Client: The target is a tail assembly chaperone from Chloroflexota, possibly just one domain of it.

Target sequence: MPKAPIELTLYDDADEPIIKLSRVTVPWGILKKAVRLSKTLTQKPEDISDEQIDELTDLVVMIFGEEKVTRDDLEKRADVNDMINVIQSIVSRGRGLVPNAPPAAGK

Starting nanobody: QVQLQESGGGLVQPGGSLRLSCAASGDVSSIVRMGWYRQSPGKQRELVATIYGDGSTNHVYSVKGRFTISRENAKNAWYLQMNSLKPEDTGVYYCHALFRSDSGSWGQGTQVTVSS

The predicted pose of the binder on its target:
Amino acid sequence: MPKAPIELTLYDDADEPIIKLSRVTVPWGILKKAVRLSKTLTQKPEDISDEQIDELTDLVVMIFGEEKVTRDDLEKRADVNDMINVIQSIVSRGRGLVPNAPPAAGK
Amino acid sequence: QVQLQESGGGLVQPGGSLRLSCAASGDVSSIVRMGWYRQSPGKQRELVATIYGDGSTNHVYSVKGRFTISRENAKNAWYLQMNSLKPEDTGVYYCHALFRSDSGSWGQGTQVTVSS
């Protein structure tokens, strides 16, 4: 079965969609960073640092490729919840690969 | 379906200027963003600047204030005005079209050499 793609929409200044970025495969080396960032994103919101937000941004650039999306694009054109959902989607995919990991509930 | 051809590269002294052009042929209506990238020998290709269909632009920090990306809609052409050139700007410059389908197309590249 084909894998569900990891997707991210970029918006213009009028909140209209410009493009929906899509990636079917996620390199194994990205999983480790995604898991670490997912843990920090479940901390109290006031404890999330600018550096952690920058790491999330850089990871998303790495996922889609700098020829498709830049840091500036994400900072100006990506929705906050969508950015978090990219990381969570990768972690959910990785949980299916970990032996004895329980299925993700509700997801 | 869309072909891109860069031009305007060359040899220039530090402090000089060049204007690169990217001409598109084919159906350009699907292009949502154009970008300029550069690659120096032995290094990875890196972003320089982008422009979206609505005219909004971004330039990476190392070229801000020196380079300007622009578009001439009537000619299906995009430009990179490069001023105050430095030796570290040396490389092959490529334009890249990002399509609404999230696919892309690269030009063949034009050499820029900044040397005294």
């Amino acid at each position: 079965m084909p894998k569900a793609p990891i997707e991210l929409t970029l918006y213009d200044d009028a909140d209209e969609p410009i493009i929906k970025l899509s990636r079917v495969t996620v390199p194994w080396g990205i999983l480790k960073k995604a898991v670490r960032l997912s843990k920090t994103l479940t901390q109290k919101p006031e404890d999330i640092s600018d550096e952690q937000i920058d790491e999330l941004t850089d990871l998303v650039v790495m996922i889609f490729g700098e020829e498709k999306v830049t840091r500036d694009d994400l900072e100006k054109r990506a929705d906050v919840n969508d950015m978090i959902n990219v990381i969570q989607s990768i972690v959910s995919r990785g949980r299916g690969l970990v032996p004895n990991a329980p299925p993700a509930a509700g997801k | 379906q869309v072909q891109l051809q860069e031009s305007g590269g060359g040899l220039v002294q530090p402090g000089g200027s060049l204007r690169l052009s990217c001409a598109a042929s084919g159906d350009v209506s699907s292009i949502v963003r154009m970008g300029w990238y550069r690659q120096s020998p032995g290094k990875q290709r890196e972003l320089v600047a982008t422009i979206y269909g609505d005219g909004s632009t971004n330039h990476v920090y190392s070229v801000k204030g020196r380079f300007t990306i622009s578009r001439e809609n009537a000619k299906n052409a995009w430009y990179l005005q490069m001023n105050s050139l430095k030796p570290e700007d040396t490389g092959v410059y490529y334009c890249h079209a990002l399509f609404r389908s999230d696919s892309g197309s690269w030009g063949q590249g034009t050499q820029v050499t900044v040397s005294s």

How does the nanobody sit?

Consultant: The structures, and every gain, loss or tie, are computed estimates rather than measurements. Numbering runs sequentially along each chain, with no antibody scheme. The binder's CDR3 lies against target strand residues I18 to S22 and the loop bearing E67 and K68. From CDR1, R33 reaches that loop and the target's helical D73, while CDR2 meets D72, D73 and R77. Framework residues Y37, L47 and W106 also touch the loop.

Client: What does N to R at position 58, in CDR2, do?

Consultant: It is expected to hurt. Like asparagine, arginine rests against the target's D72, but it forms no salt bridge, so its extra length and charge seem to buy nothing.

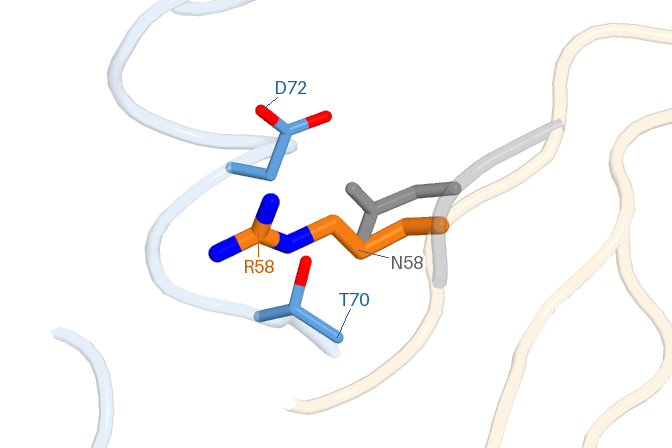
N to R at position 58 near target T70 and D72, with the old side chain gray, the new one orange and target residues blue. Dashes in these pictures mark polar contacts in a single prediction; the description keeps to bonds found in a majority of the models.

Client: And S to E at position 56 with H to Q at position 96?

Consultant: That step comes out far behind in the prediction. S56 in CDR2 hydrogen-bonds to target R77, and H96 in CDR3 leans on E67; the variant has no reliable placement. Either edit could be responsible.

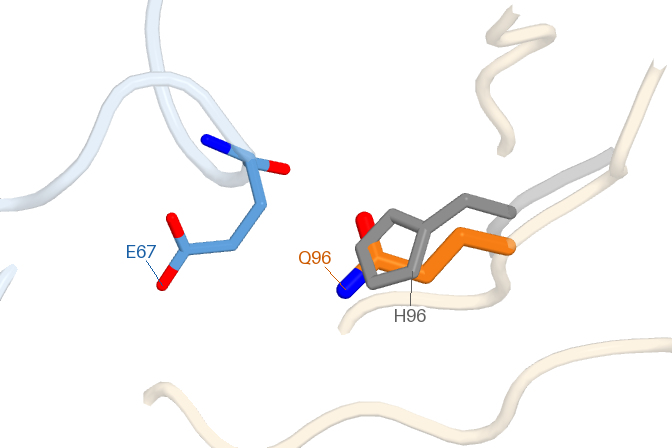
H to Q at position 96, with target E67.

Client: What about L to I at position 98, in CDR3?

Consultant: It is computed to be strongly unfavorable. Leucine fits against target I19 and K68, whereas isoleucine leaves the binding mode uncertain. Branching nearer the backbone may spoil that fit.

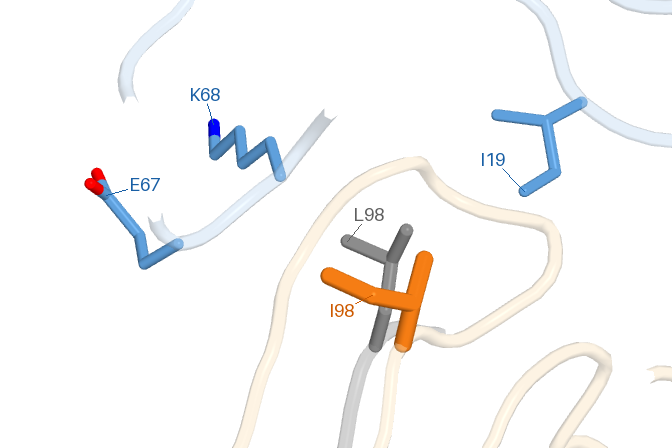
L to I at position 98, with target I19, E67 and K68.

Client: Y to I at position 52, in CDR2?

Consultant: This is expected to hurt badly. Tyrosine lies against target I18, D73 and R77 and hydrogen-bonds to D73. Isoleucine has neither ring nor donor, which may be why no dependable complex emerges.

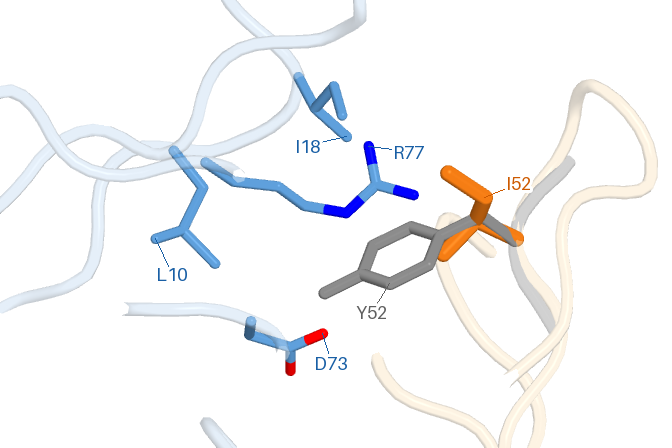
Y to I at position 52, laid onto the earlier design's pose, with target I18, D73 and R77.

Client: How does S to K at position 56 fare?

Consultant: It comes out ahead in the prediction and becomes the current lead. Serine's hydrogen bond to target R77 gives way to a salt bridge with D13, a loop carboxylate that the long, positive lysine can reach.

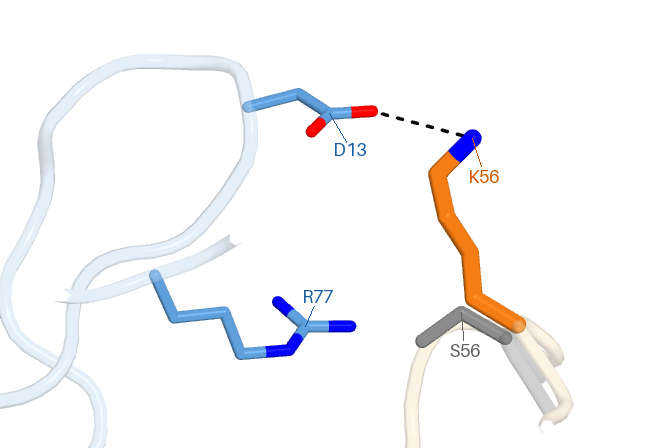
S to K at position 56, with target D13 and R77.

Client: With K56 kept, what about N to H at position 58 and G to Y at position 104?

Consultant: The pair is computed to be favorable, and both join the current lead. Histidine keeps the contact with target D72 and adds a hydrogen bond. In CDR3, tyrosine lies against E67 and K68, where glycine has no lasting contact, although the binder's Y37 stops resting on E67. The credit cannot be divided.

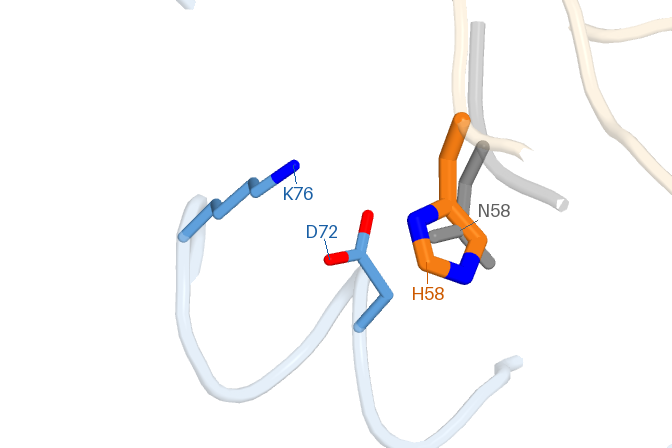
N to H at position 58, with target D72 and K76.

Client: F to Y at position 99 and D to Y at position 102, both in CDR3?

Consultant: Together they are expected to hurt greatly, and the docking becomes uncertain. F99 only grazes target I19, but D102 touches I19 and L21, hydrogen-bonds to the S22 backbone, and holds K68 by a salt bridge and a hydrogen bond from its own backbone. Losing that carboxylate is a plausible cause, though this step does not isolate it.

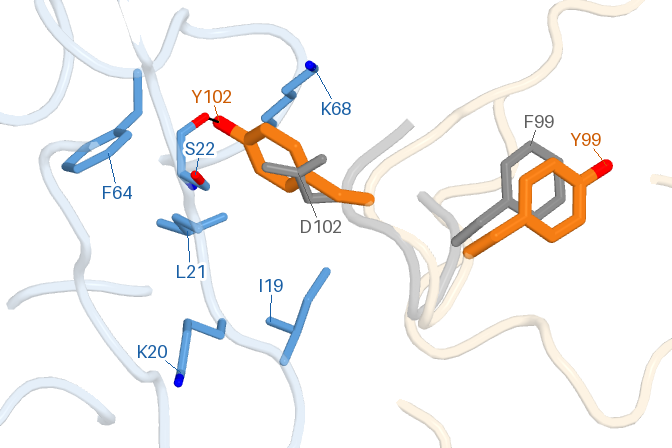
D to Y at position 102 and F to Y at position 99, with target I19, L21, S22 and K68.

Client: What happens with L to Y at position 98?

Consultant: The prediction puts it far behind, without a trustworthy pose. Tyrosine may be too bulky for leucine's place against target I19 and K68. Taken with isoleucine, this suggests a site particular about shape.

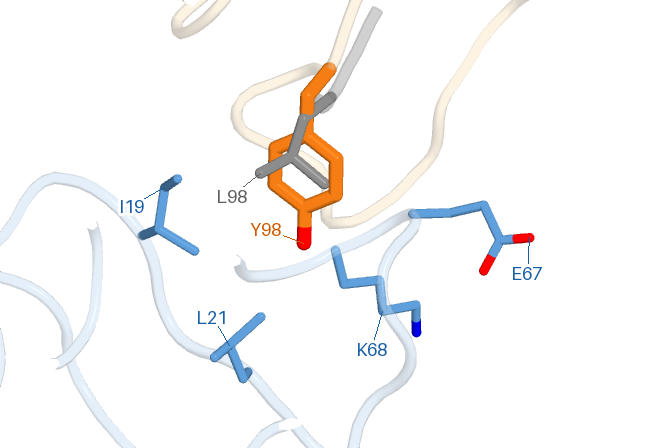
L to Y at position 98, with target I19, L21 and K68.

Client: And F to L at position 99?

Consultant: It is computed to be about neutral, so the current lead keeps F99. Both side chains merely brush target I19, leaving little to gain or lose.

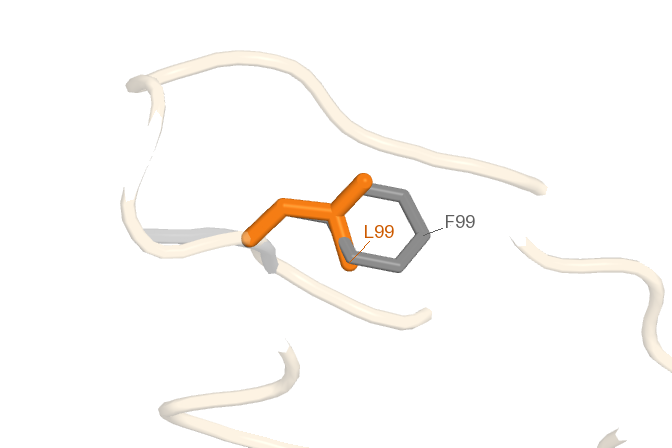
F to L at position 99, with no target residue close enough to draw.

Client: R to M at position 100, in CDR3?

Consultant: That is expected to hurt. In the current lead, arginine only skims target I18 and I19, and so does methionine. The contacts don't explain the drop.

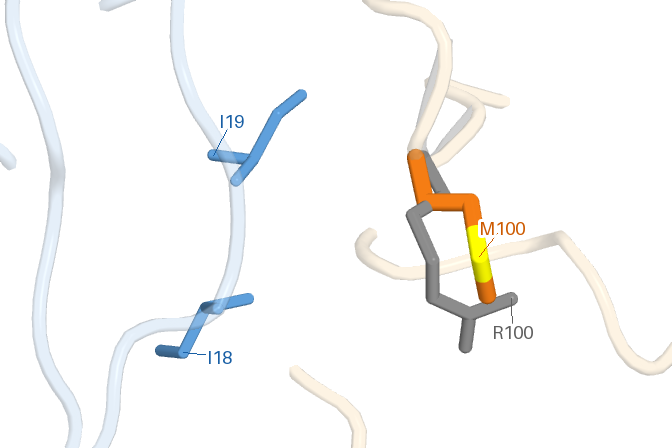
R to M at position 100, with target I18 and I19.

Client: What of R to H at position 100 with D to S at position 102?

Consultant: The combination comes out behind in the prediction. Histidine gains contacts, settling against target I18, hydrogen-bonding to its backbone and pairing backbone to backbone with K20. Serine, however, keeps only the L21 contact. Losing aspartate's links to S22 and K68 may outweigh those gains.

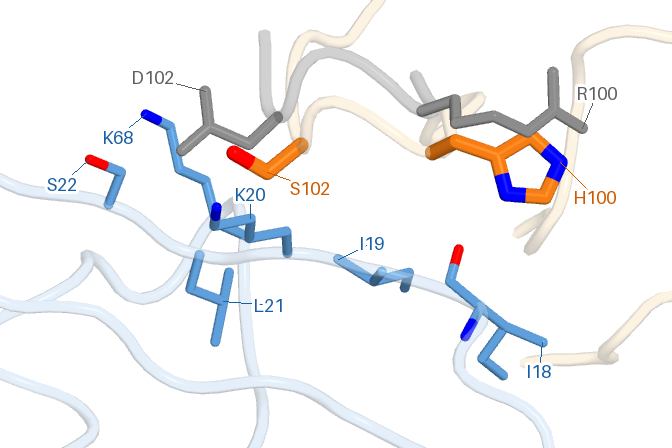
D to S at position 102 and R to H at position 100, with target I18, K20, L21, S22 and K68.

Client: R to E at position 33 alongside D to L at position 102?

Consultant: This step is computed to be highly unfavorable, with no settled complex. R33 hydrogen-bonds to the backbone of target E67 and K68 and forms a salt bridge with D73. Glutamate would likely repel D73, and leucine cannot replace D102's charge pairing with K68. Either loss might suffice.

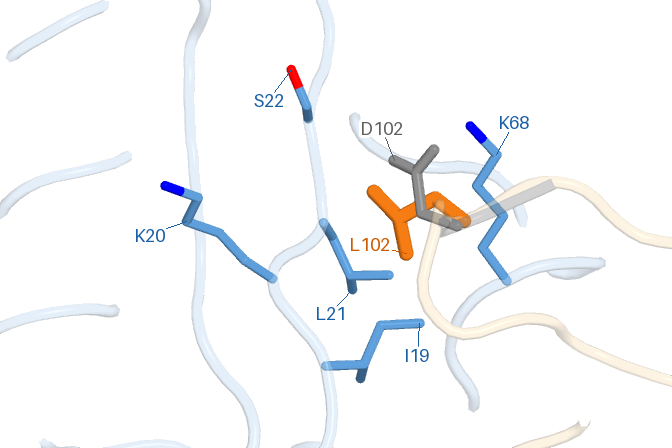
D to L at position 102, laid onto the earlier design's pose, with target L21, S22 and K68.

Client: And R to Y at position 33 by itself?

Consultant: It lands far behind in the prediction, and its placement is unreliable. Arginine's positive group, with several hydrogen-bond donors, ties the target's loop backbone to D73, a job a neutral ring probably cannot do.

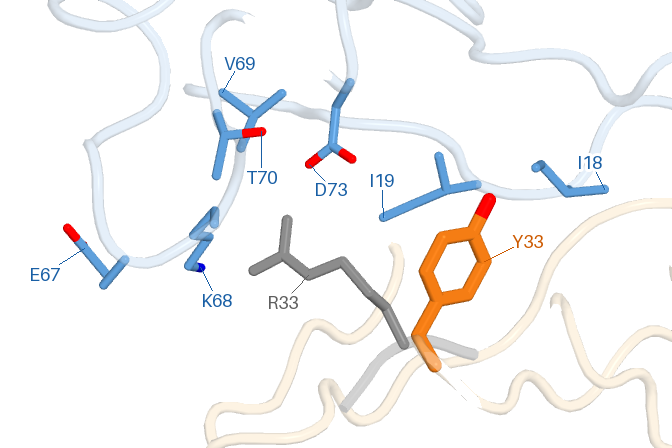
R to Y at position 33, with target E67, K68 and D73.

Client: How about Y to L at position 52?

Consultant: It is expected to hurt severely. As with isoleucine, no convincing pose appears. Hydrophobicity alone seems unable to replace tyrosine's flat face against target I18 and R77 and its hydrogen bond to D73.

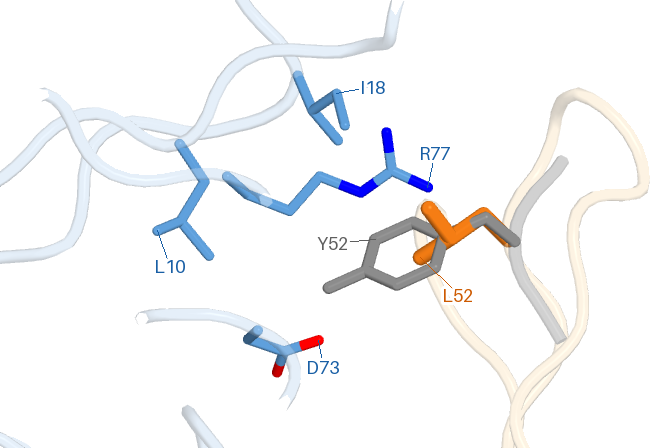
Y to L at position 52, with target I18, D73 and R77.

Client: Y to D at position 52 with Y to H at position 104?

Consultant: They are computed to be very unfavorable, leaving the binding mode unresolved. Aspartate removes the ring and would put negative charge near target D73, while histidine offers E67 and K68 a smaller surface. Their effects cannot be separated.

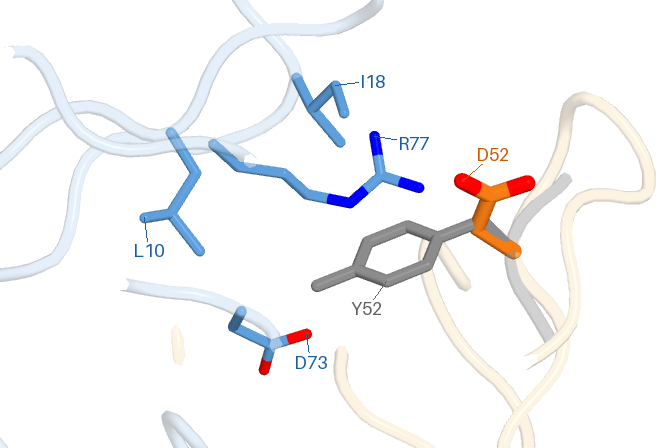
Y to D at position 52, laid onto the earlier design's pose, with target I18, D73 and R77.

Client: Y to W at position 52?

Consultant: This is expected to help, and it becomes the current lead. Tryptophan keeps tyrosine's contacts, including a hydrogen bond to target D73, and also reaches L10 and I19, while the binder's V32 lets go of I19. The broader ring apparently covers more hydrophobic surface while still supplying a donor.

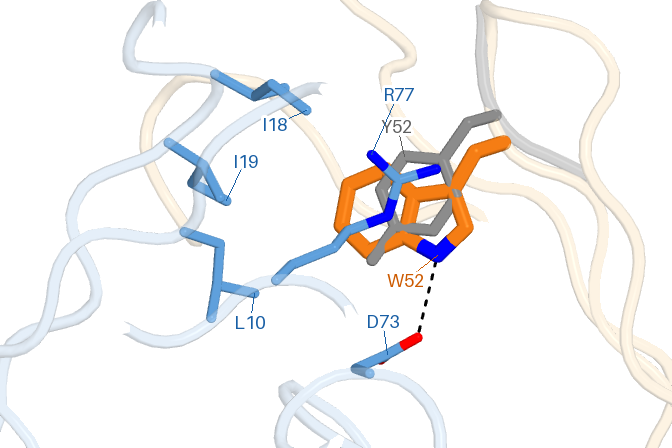
Y to W at position 52, with target L10, I18, I19, D73 and R77.

Client: What about W to Y at position 52 with K to S at position 56?

Consultant: That double reversion comes out behind in the prediction. Position 52 loses target L10 and I19, and position 56 trades the D13 salt bridge for the R77 hydrogen bond. This agrees with the separate steps that introduce W52 and K56, and both stay.

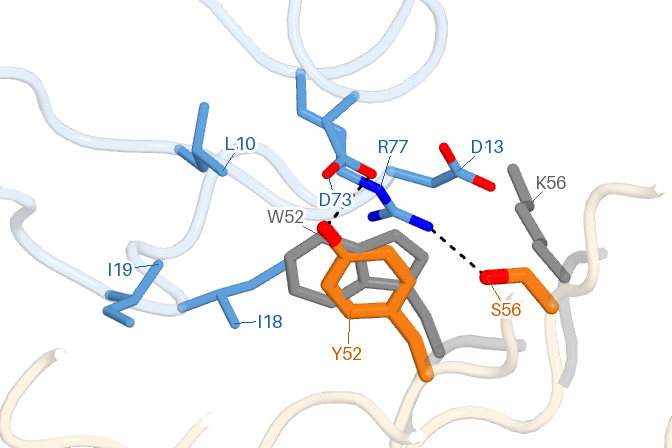
W to Y at position 52 and K to S at position 56, with target L10, D13, I19 and R77.

Client: And V to I at position 28, in CDR1?

Consultant: The prediction shows essentially no change, so V28 stays. Neither side chain keeps in contact with the target.

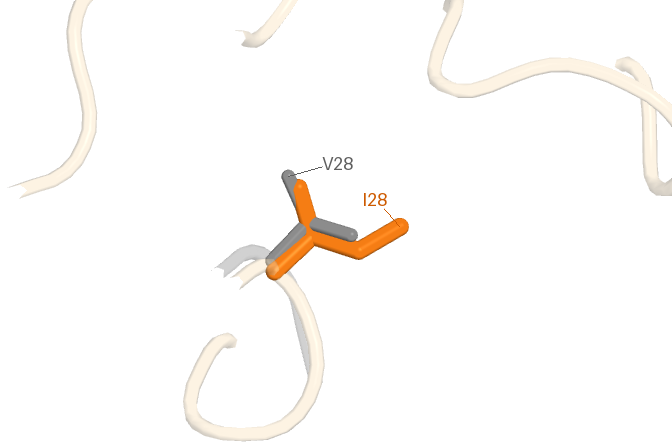
V to I at position 28, with no target residue close enough to draw.

Client: Which design is best overall?

Consultant: The one carrying W52, K56, H58 and Y104. It comes out far ahead of the start in the prediction, with a confidently modelled interface in which the binder's unedited D54 also forms a salt bridge with target R77.

Final sequence: QVQLQESGGGLVQPGGSLRLSCAASGDVSSIVRMGWYRQSPGKQRELVATIWGDGKTHHVYSVKGRFTISRENAKNAWYLQMNSLKPEDTGVYYCHALFRSDSYSWGQGTQVTVSS

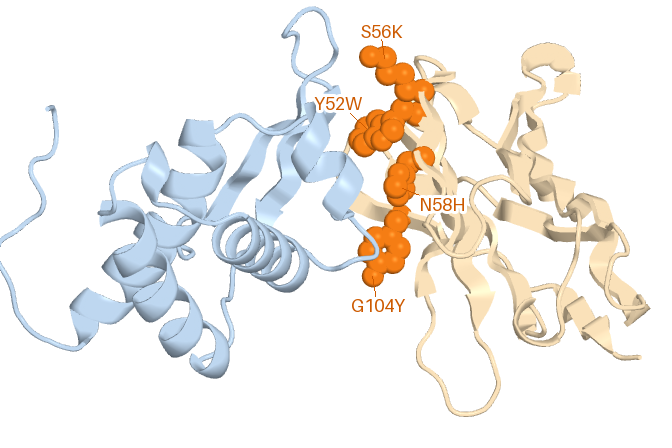
The whole final complex, with the target pale blue, the binder pale orange and side chains that differ from the start as orange spheres.

Client: So what does this target want from a binder?

Consultant: The predictions favor a broad aromatic with a hydrogen-bond donor at binder position 52, preferably tryptophan, spanning target L10, I18, I19, D73 and R77, and leucine at 98 against I19 and K68. Around these they favor matched charges: R33 for target D73 and the loop backbone, K56 for D13, and D102 for K68, though position 102 is only edited alongside others. H58 at target D72 and Y104 over E67 and K68 are favored as a pair.

They argue against aliphatic residues at 52, isoleucine or tyrosine at 98, replacing R33 or D102, arginine at 58 and methionine at 100. The conservative edits at 28 and 99, which have little or no target contact, make little predicted difference.